# Designing a nanobody against a TraR/DksA zinc finger protein

The target was a TraR/DksA C4-type zinc finger protein from Thaumasiovibrio, possibly a single domain of it.

Target sequence: MKIIAARQDALVERIEGEFAHKRQQLEHQLVRECEGTLSPKQFADTEELILLGQHSLNSHTRELALRVERLDAAMCARRIGMYGLCADCEETIPLYDLEIDPAEPRCFECRCKHLHNEMQW

Starting nanobody, numbered sequentially along the chain like the target: QVQLVETGGGLVQAGGSLRLSCAASGRGASRVIMAWFRQAPGTEREFVALIGPAGYALYADSVKGRFVISRDNDKNMAYLQMNSLKSEDTAIYYCGAYPLSSRRSLFGEDGYAYWGQGTQVTVSS

Backbone model:
Amino acid sequence: MKIIAARQDALVERIEGEFAHKRQQLEHQLVRECEGTLSPKQFADTEELILLGQHSLNSHTRELALRVERLDAAMCARRIGMYGLCADCEETIPLYDLEIDPAEPRCFECRCKHLHNEMQW
Amino acid sequence: QVQLVETGGGLVQAGGSLRLSCAASGRGASRVIMAWFRQAPGTEREFVALIGPAGYALYADSVKGRFVISRDNDKNMAYLQMNSLKSEDTAIYYCGAYPLSSRRSLFGEDGYAYWGQGTQVTVSS
């Protein structure tokens, strides 16, 4: 019980650290790409950052936005008590998958289905 | 919840300028992407320009360099300065509001939950 909870806390700390760093990088990229006037309250809203980053012509910026979205979703899952559960089927995501990527949203089976559907598309 | 009112349309000669305004009001008006779309007869609404709450702006290729979108968050206003107007710019211009929670494309009308009634822009030769 304590080991499992402590492991989850460490994974979430990794998520929070990467999120802060990647969000800053995404904001920096969007500021460089901006064709309008930014307000003094720049990108206070993470949803705006993710949305605009995903529509950037720059592939690196789009990849940053996708990563920020995945990290944000994992942090949201933690707040509602669902961290570590597959987004598609709600089965437990194996710990070693979370050790590789603490923001992993899917169990192995649902990852395979998701990848297969994208390749046939 | 968000209501939009466009103003500033009219008749202008080619090469001229117009400034469109969009007043947003209601709950959530400060947390939307505001955009201009336009529609000529017999066509679908096409994306023109958008601006987010932070002031990040994007333009359709056909208007880039000629149109400038801006936003005043204190007044919940968006503006479209249209310069070097061409006959191809003749259309009804609509202001749309895109909630930040939407998951649809920013460049298609389907993601915009709220629309104004439109304002006619006519460019004569």
């Amino acid at each position: 019980m304590k080991i499992i909870a402590a492991r989850q806390d460490a994974l979430v700390e990794r998520i929070e650290g990467e999120f802060a760093h990647k969000r800053q990088q995404l904001e920096h990229q969007l500021v460089r790409e901006c064709e309008g006037t930014l307000s003094p309250k720049q990108f206070a809203d993470t949803e705006e950052l993710i949305l605009l980053g995903q529509h950037s012509l720059n592939s690196h910026t789009r990849e940053l936005a996708l990563r920020v979205e995945r990290l944000d979703a994992a942090m949201c899952a933690r707040r509602i008590g669902m961290y570590g559960l597959c987004a598609d089927c709600e089965e437990t995501i194996p710990l070693y998958d979370l050790e590789i990527d603490p923001a992993e949203p899917r169990c192995f089976e649902c990852r395979c289905k998701h990848l297969h559907n994208e390749m046939q598309w | 919840q968000v209501q939009l009112v466009e103003t500033g349309g009219g008749l202008v000669q080619a090469g001229g300028s117009l400034r469109l305004s969009c007043a947003a009001s209601g709950r959530g008006a400060s947390r939307v992407i505001m955009a201009w779309f336009r529609q000529a007869p017999g066509t679908e609404r096409e994306f023109v320009a958008l601006i987010g709450p932070a002031g990040y702006a994007l333009y359709a290729d056909s208007v880039k360099g000629r149109f400038v979108i801006s936003r005043d968050n204190d007044k919940n206003m968006a503006y479209l300065q249209m310069n070097s107007l061409k006959s191809e710019d003749t259309a009804i211009y609509y202001c749309g509001a895109y909630p930040l929670s939407s998951r649809r494309s920013l460049f298609g009308e389907d993601g915009y939950a709220y629309w104004g009634q439109g304002t006619q822009v006519t460019v004569s030769s």

All structures and binding effects described here were computed rather than measured.

## Round 1: Positions 53 and 58

Two mutations in the binder's CDR2, P to V at position 53 and L to F at position 58, together ranked better than the starting design. P53 had rested against target E48, whereas V53 made a backbone hydrogen bond to it, plausibly because valine has the backbone NH that proline lacks. L58 had only grazed target E35, but the larger F58 ring lay against E33 and C34. Nearby, binder A54 and Y56 left target F43, with A54 gaining A44 and Y56 gaining V31 and L49. Neither mutation was tested alone, and both went into the current lead.

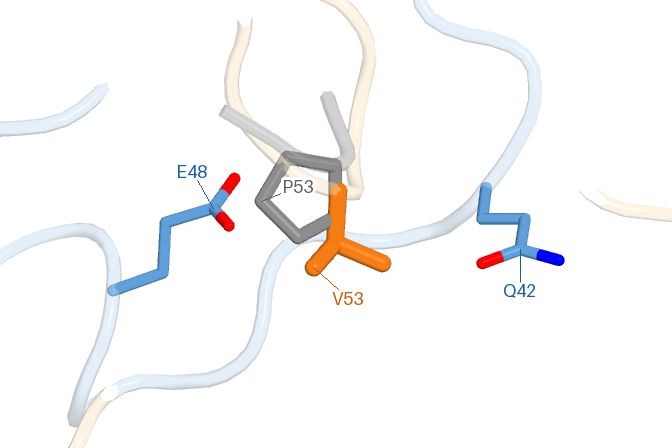
P to V at position 53 beside target Q42 and E48, with the old side chain gray, the new one orange and target residues blue. Only one of the repeated predictions is pictured each time, with dashes for its possible hydrogen bonds; the text goes by what most predictions agree on, which may be fewer bonds.

## Round 2: Position 52

G to R at position 52, in CDR2, ranked far worse than the current lead and was dropped. G52 had lightly touched target E48, and the variant could not be placed reliably on the target. An arginine near a glutamate might seem attractive, but there was probably no room for so long a side chain where glycine had sat.

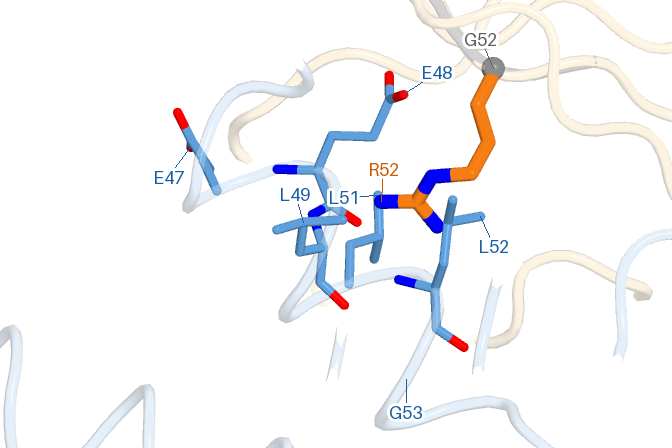
G to R at position 52, laid onto the earlier design's pose, near target E47, E48, L49, L51 and L52.

## Round 3: Positions 31 and 54

R to K at position 31 with A to L at position 54 was predicted to impair binding severely, and neither was kept. In CDR1, R31 had formed salt bridges with target D45 and E47. In CDR2, A54 had sat against target A44 and made backbone hydrogen bonds to K41 and E48. The variant had no dependable binding pose. Lysine keeps the charge but bridges carboxylates less readily, and leucine may have crowded a close backbone approach, so either could have been responsible.

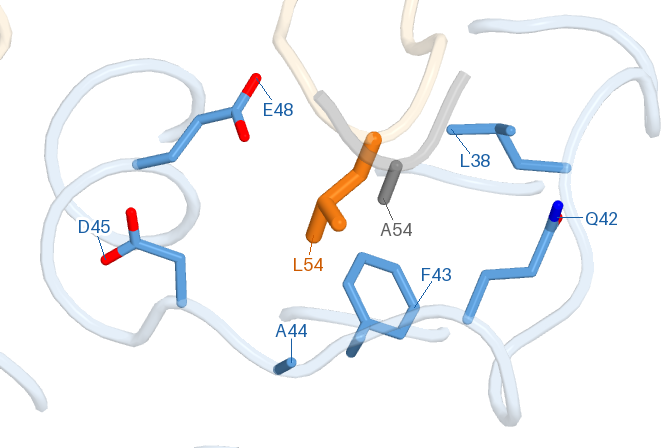
A to L at position 54, with target L38, Q42, F43, A44, D45 and E48.

## Round 4: Positions 31 and 102

The modelled interaction got weaker with R to H at position 31 and S to I at position 102, so the current lead stayed. H31 made no lasting target contact, giving up the salt bridges to D45 and E47. In CDR3, I102 only brushed target L51, as serine had. The likelier cause was therefore the short, mostly neutral histidine facing an acidic patch, though it was not tested alone.

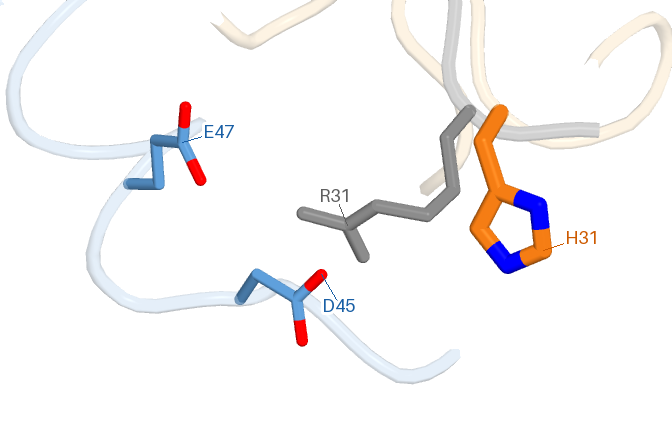
R to H at position 31, with target D45 and E47.

## Round 5: Positions 102 and 105

S to N at position 102 and S to N at position 105 were predicted to improve binding, and both entered the current lead. These CDR3 residues remained marginal to the interface, with N102 skimming target L51 and N105 skimming H55, just as the serines had. Binder L106 even lost its packing against target L52. The contacts did not explain the gain or show which asparagine mattered.

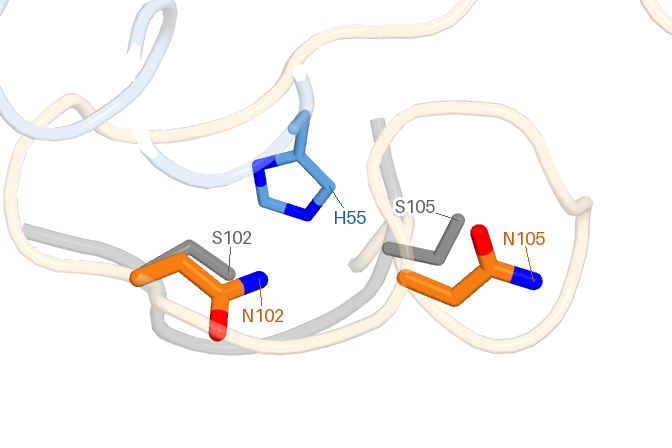
S to N at positions 102 and 105, with target H55.

## Round 6: Position 104

R to S at position 104 ranked about level with the current lead and was not adopted. Both arginine and serine hydrogen-bonded to target H55 through the backbone. Such a bond can survive a side-chain swap, which probably explained why this CDR3 position could spare its length and charge.

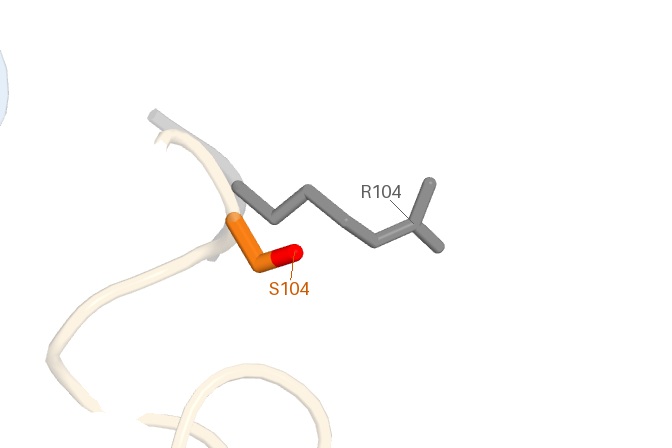
R to S at position 104, with no target residue close enough to be drawn.

## Round 7: Positions 58 and 106

F to H at position 58 plus L to T at position 106 ranked far worse and was discarded. F58 had covered target E33, C34 and L52, while L106 in CDR3 had packed against target H55 and made a backbone hydrogen bond to it. No credible pose emerged for the variant. Both mutations put smaller, more polar side chains in place of hydrophobic ones, which may have undermined packing in either loop.

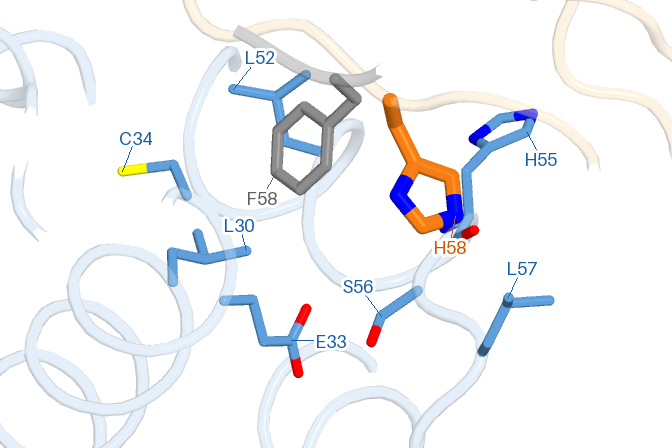
F to H at position 58, with target residues including L30, E33, C34, L52 and H55.

## Round 8: Position 33

With I to V at position 33, the modelled interaction was essentially unchanged, and the current lead kept its isoleucine. I33 in CDR1 had packed against target L51, which the shorter valine scarcely reached. That contact apparently contributed little, or was at least tolerant of modest trimming.

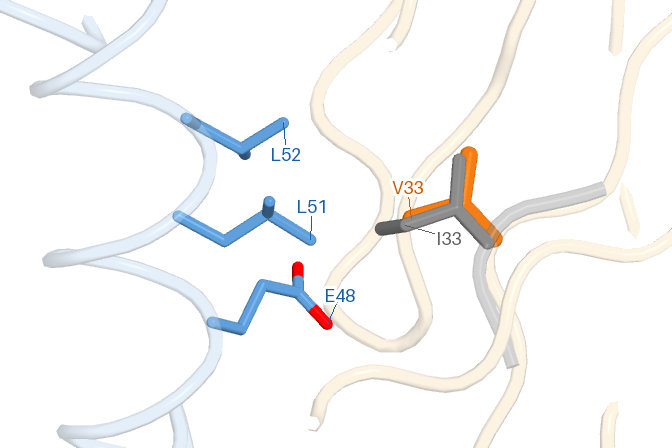
I to V at position 33, with target E48, L51 and L52.

## Round 9: Position 100

L to D at position 100 was expected to hurt binding badly and was rejected. L100 in CDR3 had lain against target E47 and E48, and with aspartate the model found no convincing placement. Leucine can pack on the hydrocarbon stems of glutamates. Aspartate probably lost that packing while bringing a repulsive negative charge to their carboxylates.

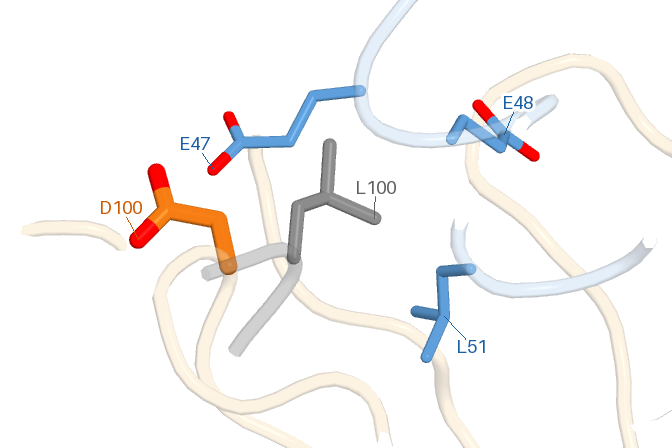
L to D at position 100, laid onto the earlier design's pose, with target E47, E48 and L51.

## Round 10: Position 107

The modelled interaction got stronger with F to Y at position 107, which joined the current lead. This CDR3 ring packed against target H55 both before and after. The added hydroxyl might suit a partly exposed site beside a polar histidine, but no new hydrogen bond appeared, so the contacts left the gain unexplained.

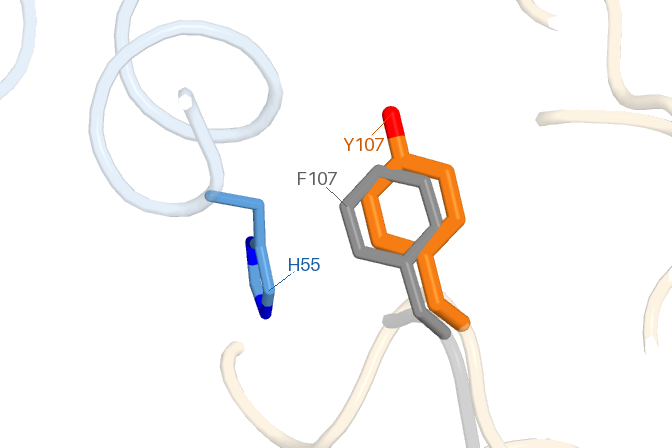
F to Y at position 107, with target H55.

## Round 11: Positions 59 and 98

Y to P at position 59 and Y to F at position 98 made no appreciable difference to predicted binding, and neither was carried forward. P59 in CDR2 still lay against target E35, and F98 in CDR3 still packed on target L51. Unless opposing effects cancelled, the ring at 59 and the hydroxyl at 98 were dispensable.

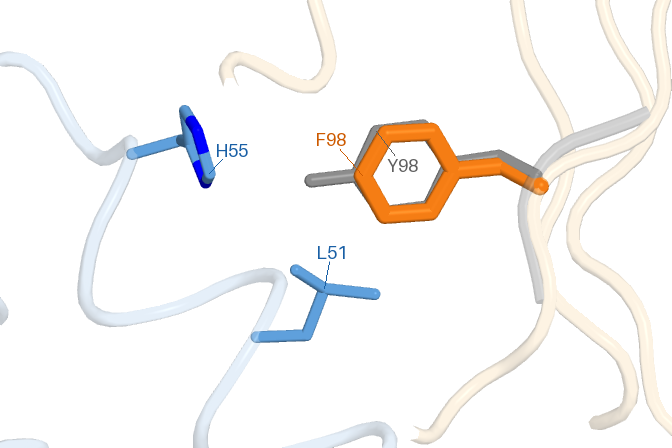
Y to F at position 98, with target L51 and H55.

## Round 12: Positions 55 and 104

G to V at position 55 combined with R to Y at position 104 ranked far worse, leaving the current lead in place. G55 in CDR2 had skimmed the target loop at G36, T37 and L38, and V55 packed against L38. Y104 kept the backbone hydrogen bond to target H55. Binder Y56 lost target L49 but gained a hydrogen bond to E27, and binder V53 and L106 added packing. These contacts did not account for so large a drop. Valine may have strained a turn that needed glycine, although tolerance of serine at 104 did not clear the bulkier tyrosine.

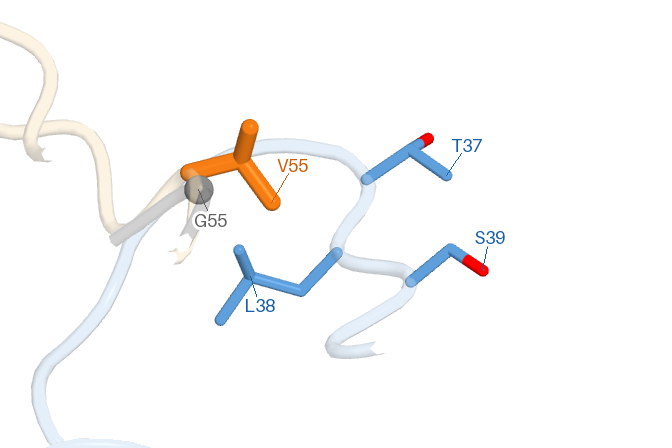
G to V at position 55, with target T37, L38 and S39.

## Round 13: Positions 56 and 104

Y to N at position 56, paired with R to Y at position 104, was predicted to impair binding greatly, and the pair was set aside. Y56 in CDR2 had nestled among target L30, V31, C34, L38, L49 and L52, and R104 had made its backbone bond to H55. The variant could not be positioned with confidence. A small polar asparagine would fill that hydrophobic pocket poorly, but Y104 had now appeared in two poor variants and may have contributed.

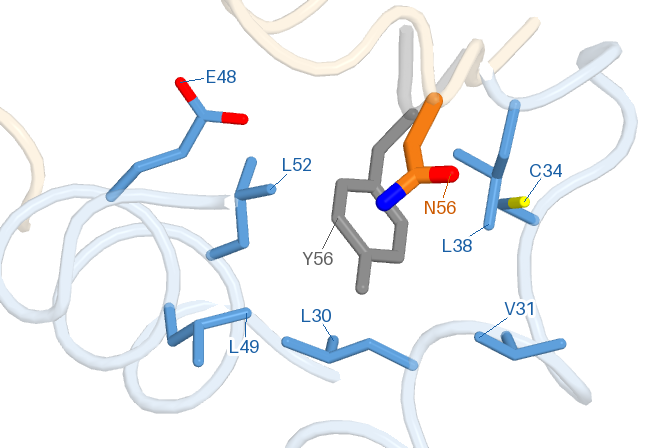
Y to N at position 56, laid onto the earlier design's pose, among target L30, V31, C34, L38, L49 and L52.

## Round 14: Positions 56 and 58

The modelled interaction got weaker with Y to I at position 56 and F to M at position 58, and both were dropped. I56 stayed in the target pocket but no longer reached V31 or L49, while M58 kept target C34 and L52 but lost E33. Binder A57 and K64 lost their polar links to target E35, and R31 its salt bridge to E47. New CDR3 contacts with target D45, L51 and H55 did not compensate. Hydrophobicity alone seemed insufficient, with the aromatic pair probably fitting this surface better.

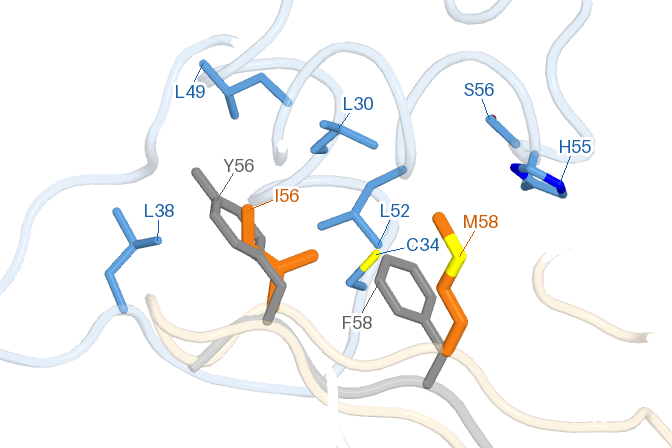
Y to I at position 56 and F to M at position 58, with target residues including L30, C34, L38, L49 and L52.

## Round 15: Positions 58 and 103

F to Y at position 58 with R to K at position 103 ranked worse and was not retained. Y58 packed against target E33, C34 and L52, as phenylalanine had. In CDR3, K103 preserved the salt bridge to target E69 but lost arginine's hydrogen bond to Q54. Arginine's broad guanidinium group may have been needed to serve both partners, though an awkwardly placed hydroxyl at 58 could not be excluded.

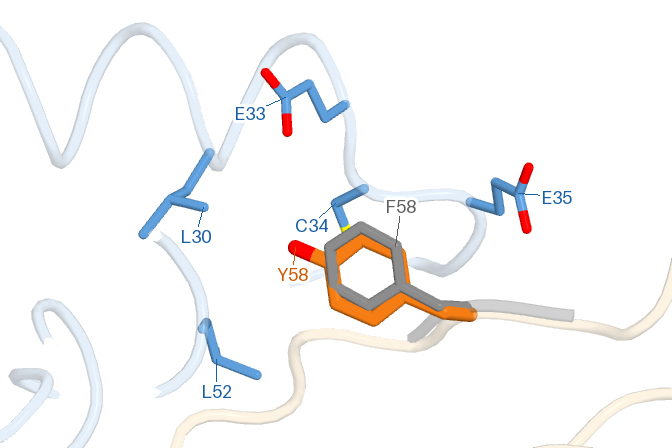
F to Y at position 58, with target L30, E33, C34, E35 and L52.

## Round 16: Position 99

P to G at position 99 was expected to hurt binding, so proline stayed. P99 in CDR3 had made only slight contact with target L51, and glycine made none consistently. The larger changes were indirect: binder L100 left target E48, and R31 lost its salt bridges to D45 and E47. Binder Y56 gained a hydrogen bond to target E27 and L106 gained packing on L52, without offsetting this. Proline's rigidity probably helped hold the surrounding loops in position.

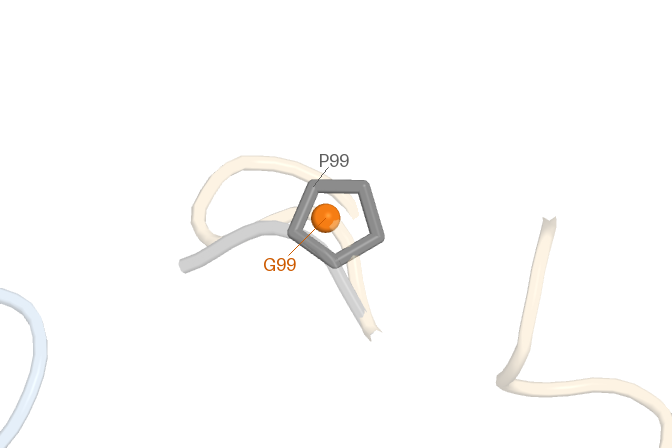
P to G at position 99, with no target residue near enough to be drawn.

## Round 17: Positions 56 and 107

Y to M at position 56 and Y to L at position 107 together ranked far worse and were rejected. Like isoleucine before it, M56 touched target L30, C34, L38 and L52 but missed V31 and L49. L107 had no stable target contact where tyrosine had packed on H55. Losing either flat ring could have contributed, and the round did not separate them.

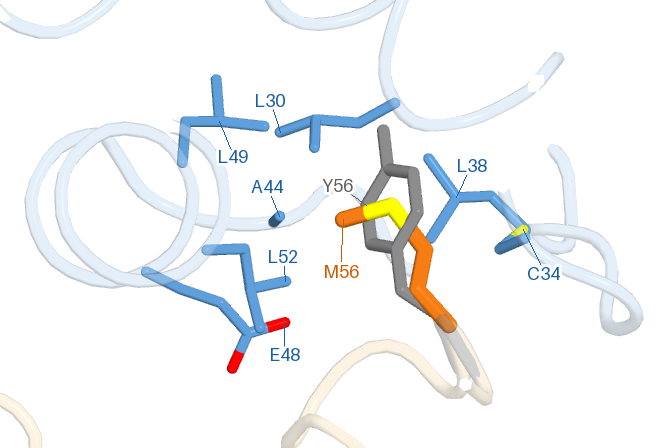
Y to M at position 56, with target residues including L30, C34, L38, L49 and L52.

## The final design

The best design overall was the lead from round 10. It carried P to V at position 53, L to F at position 58, S to N at positions 102 and 105, and F to Y at position 107. It ranked far better than the start, with moderate confidence in its predicted interface.

Final sequence: QVQLVETGGGLVQAGGSLRLSCAASGRGASRVIMAWFRQAPGTEREFVALIGVAGYAFYADSVKGRFVISRDNDKNMAYLQMNSLKSEDTAIYYCGAYPLSNRRNLYGEDGYAYWGQGTQVTVSS

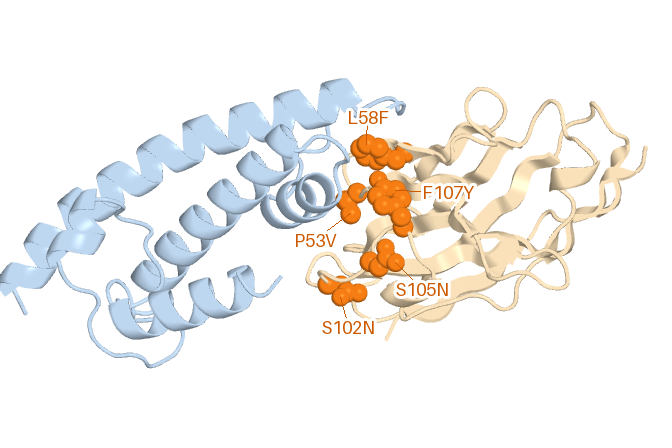
The whole final complex, with the target pale blue, the binder pale orange and the side chains that differ from the start as orange spheres.

## What this target wants from a binder

The predictions favored aromatic side chains in CDR2: Y56 in the target pocket of L30, V31, C34, L38, L49 and L52, and F58 over E33, C34 and L52. Around them, they favored V53 and a small A54, both making backbone bonds to target E48, and glycine at 52 and 55.

For the target's acidic residues, they favored binder R31 facing D45 and E47, R103 reaching E69 and Q54, and an uncharged L100 against E47 and E48, supported by P99. At target H55, they favored binder L106 and Y107, with backbone bonds from 104 and 106. The asparagine pair at 102 and 105 was preferred for unclear reasons, while binder positions 33, 59, 98 and 104 tolerated some substitution.

The clearest things to avoid, each tested alone, were arginine at 52, aspartate at 100 and glycine at 99. On the weaker evidence of paired mutations, the predictions also argued against enlarging 54 or 55, making 106 polar, placing tyrosine at 104, replacing R31 or R103, and removing the aromatic rings at 56, 58 or 107.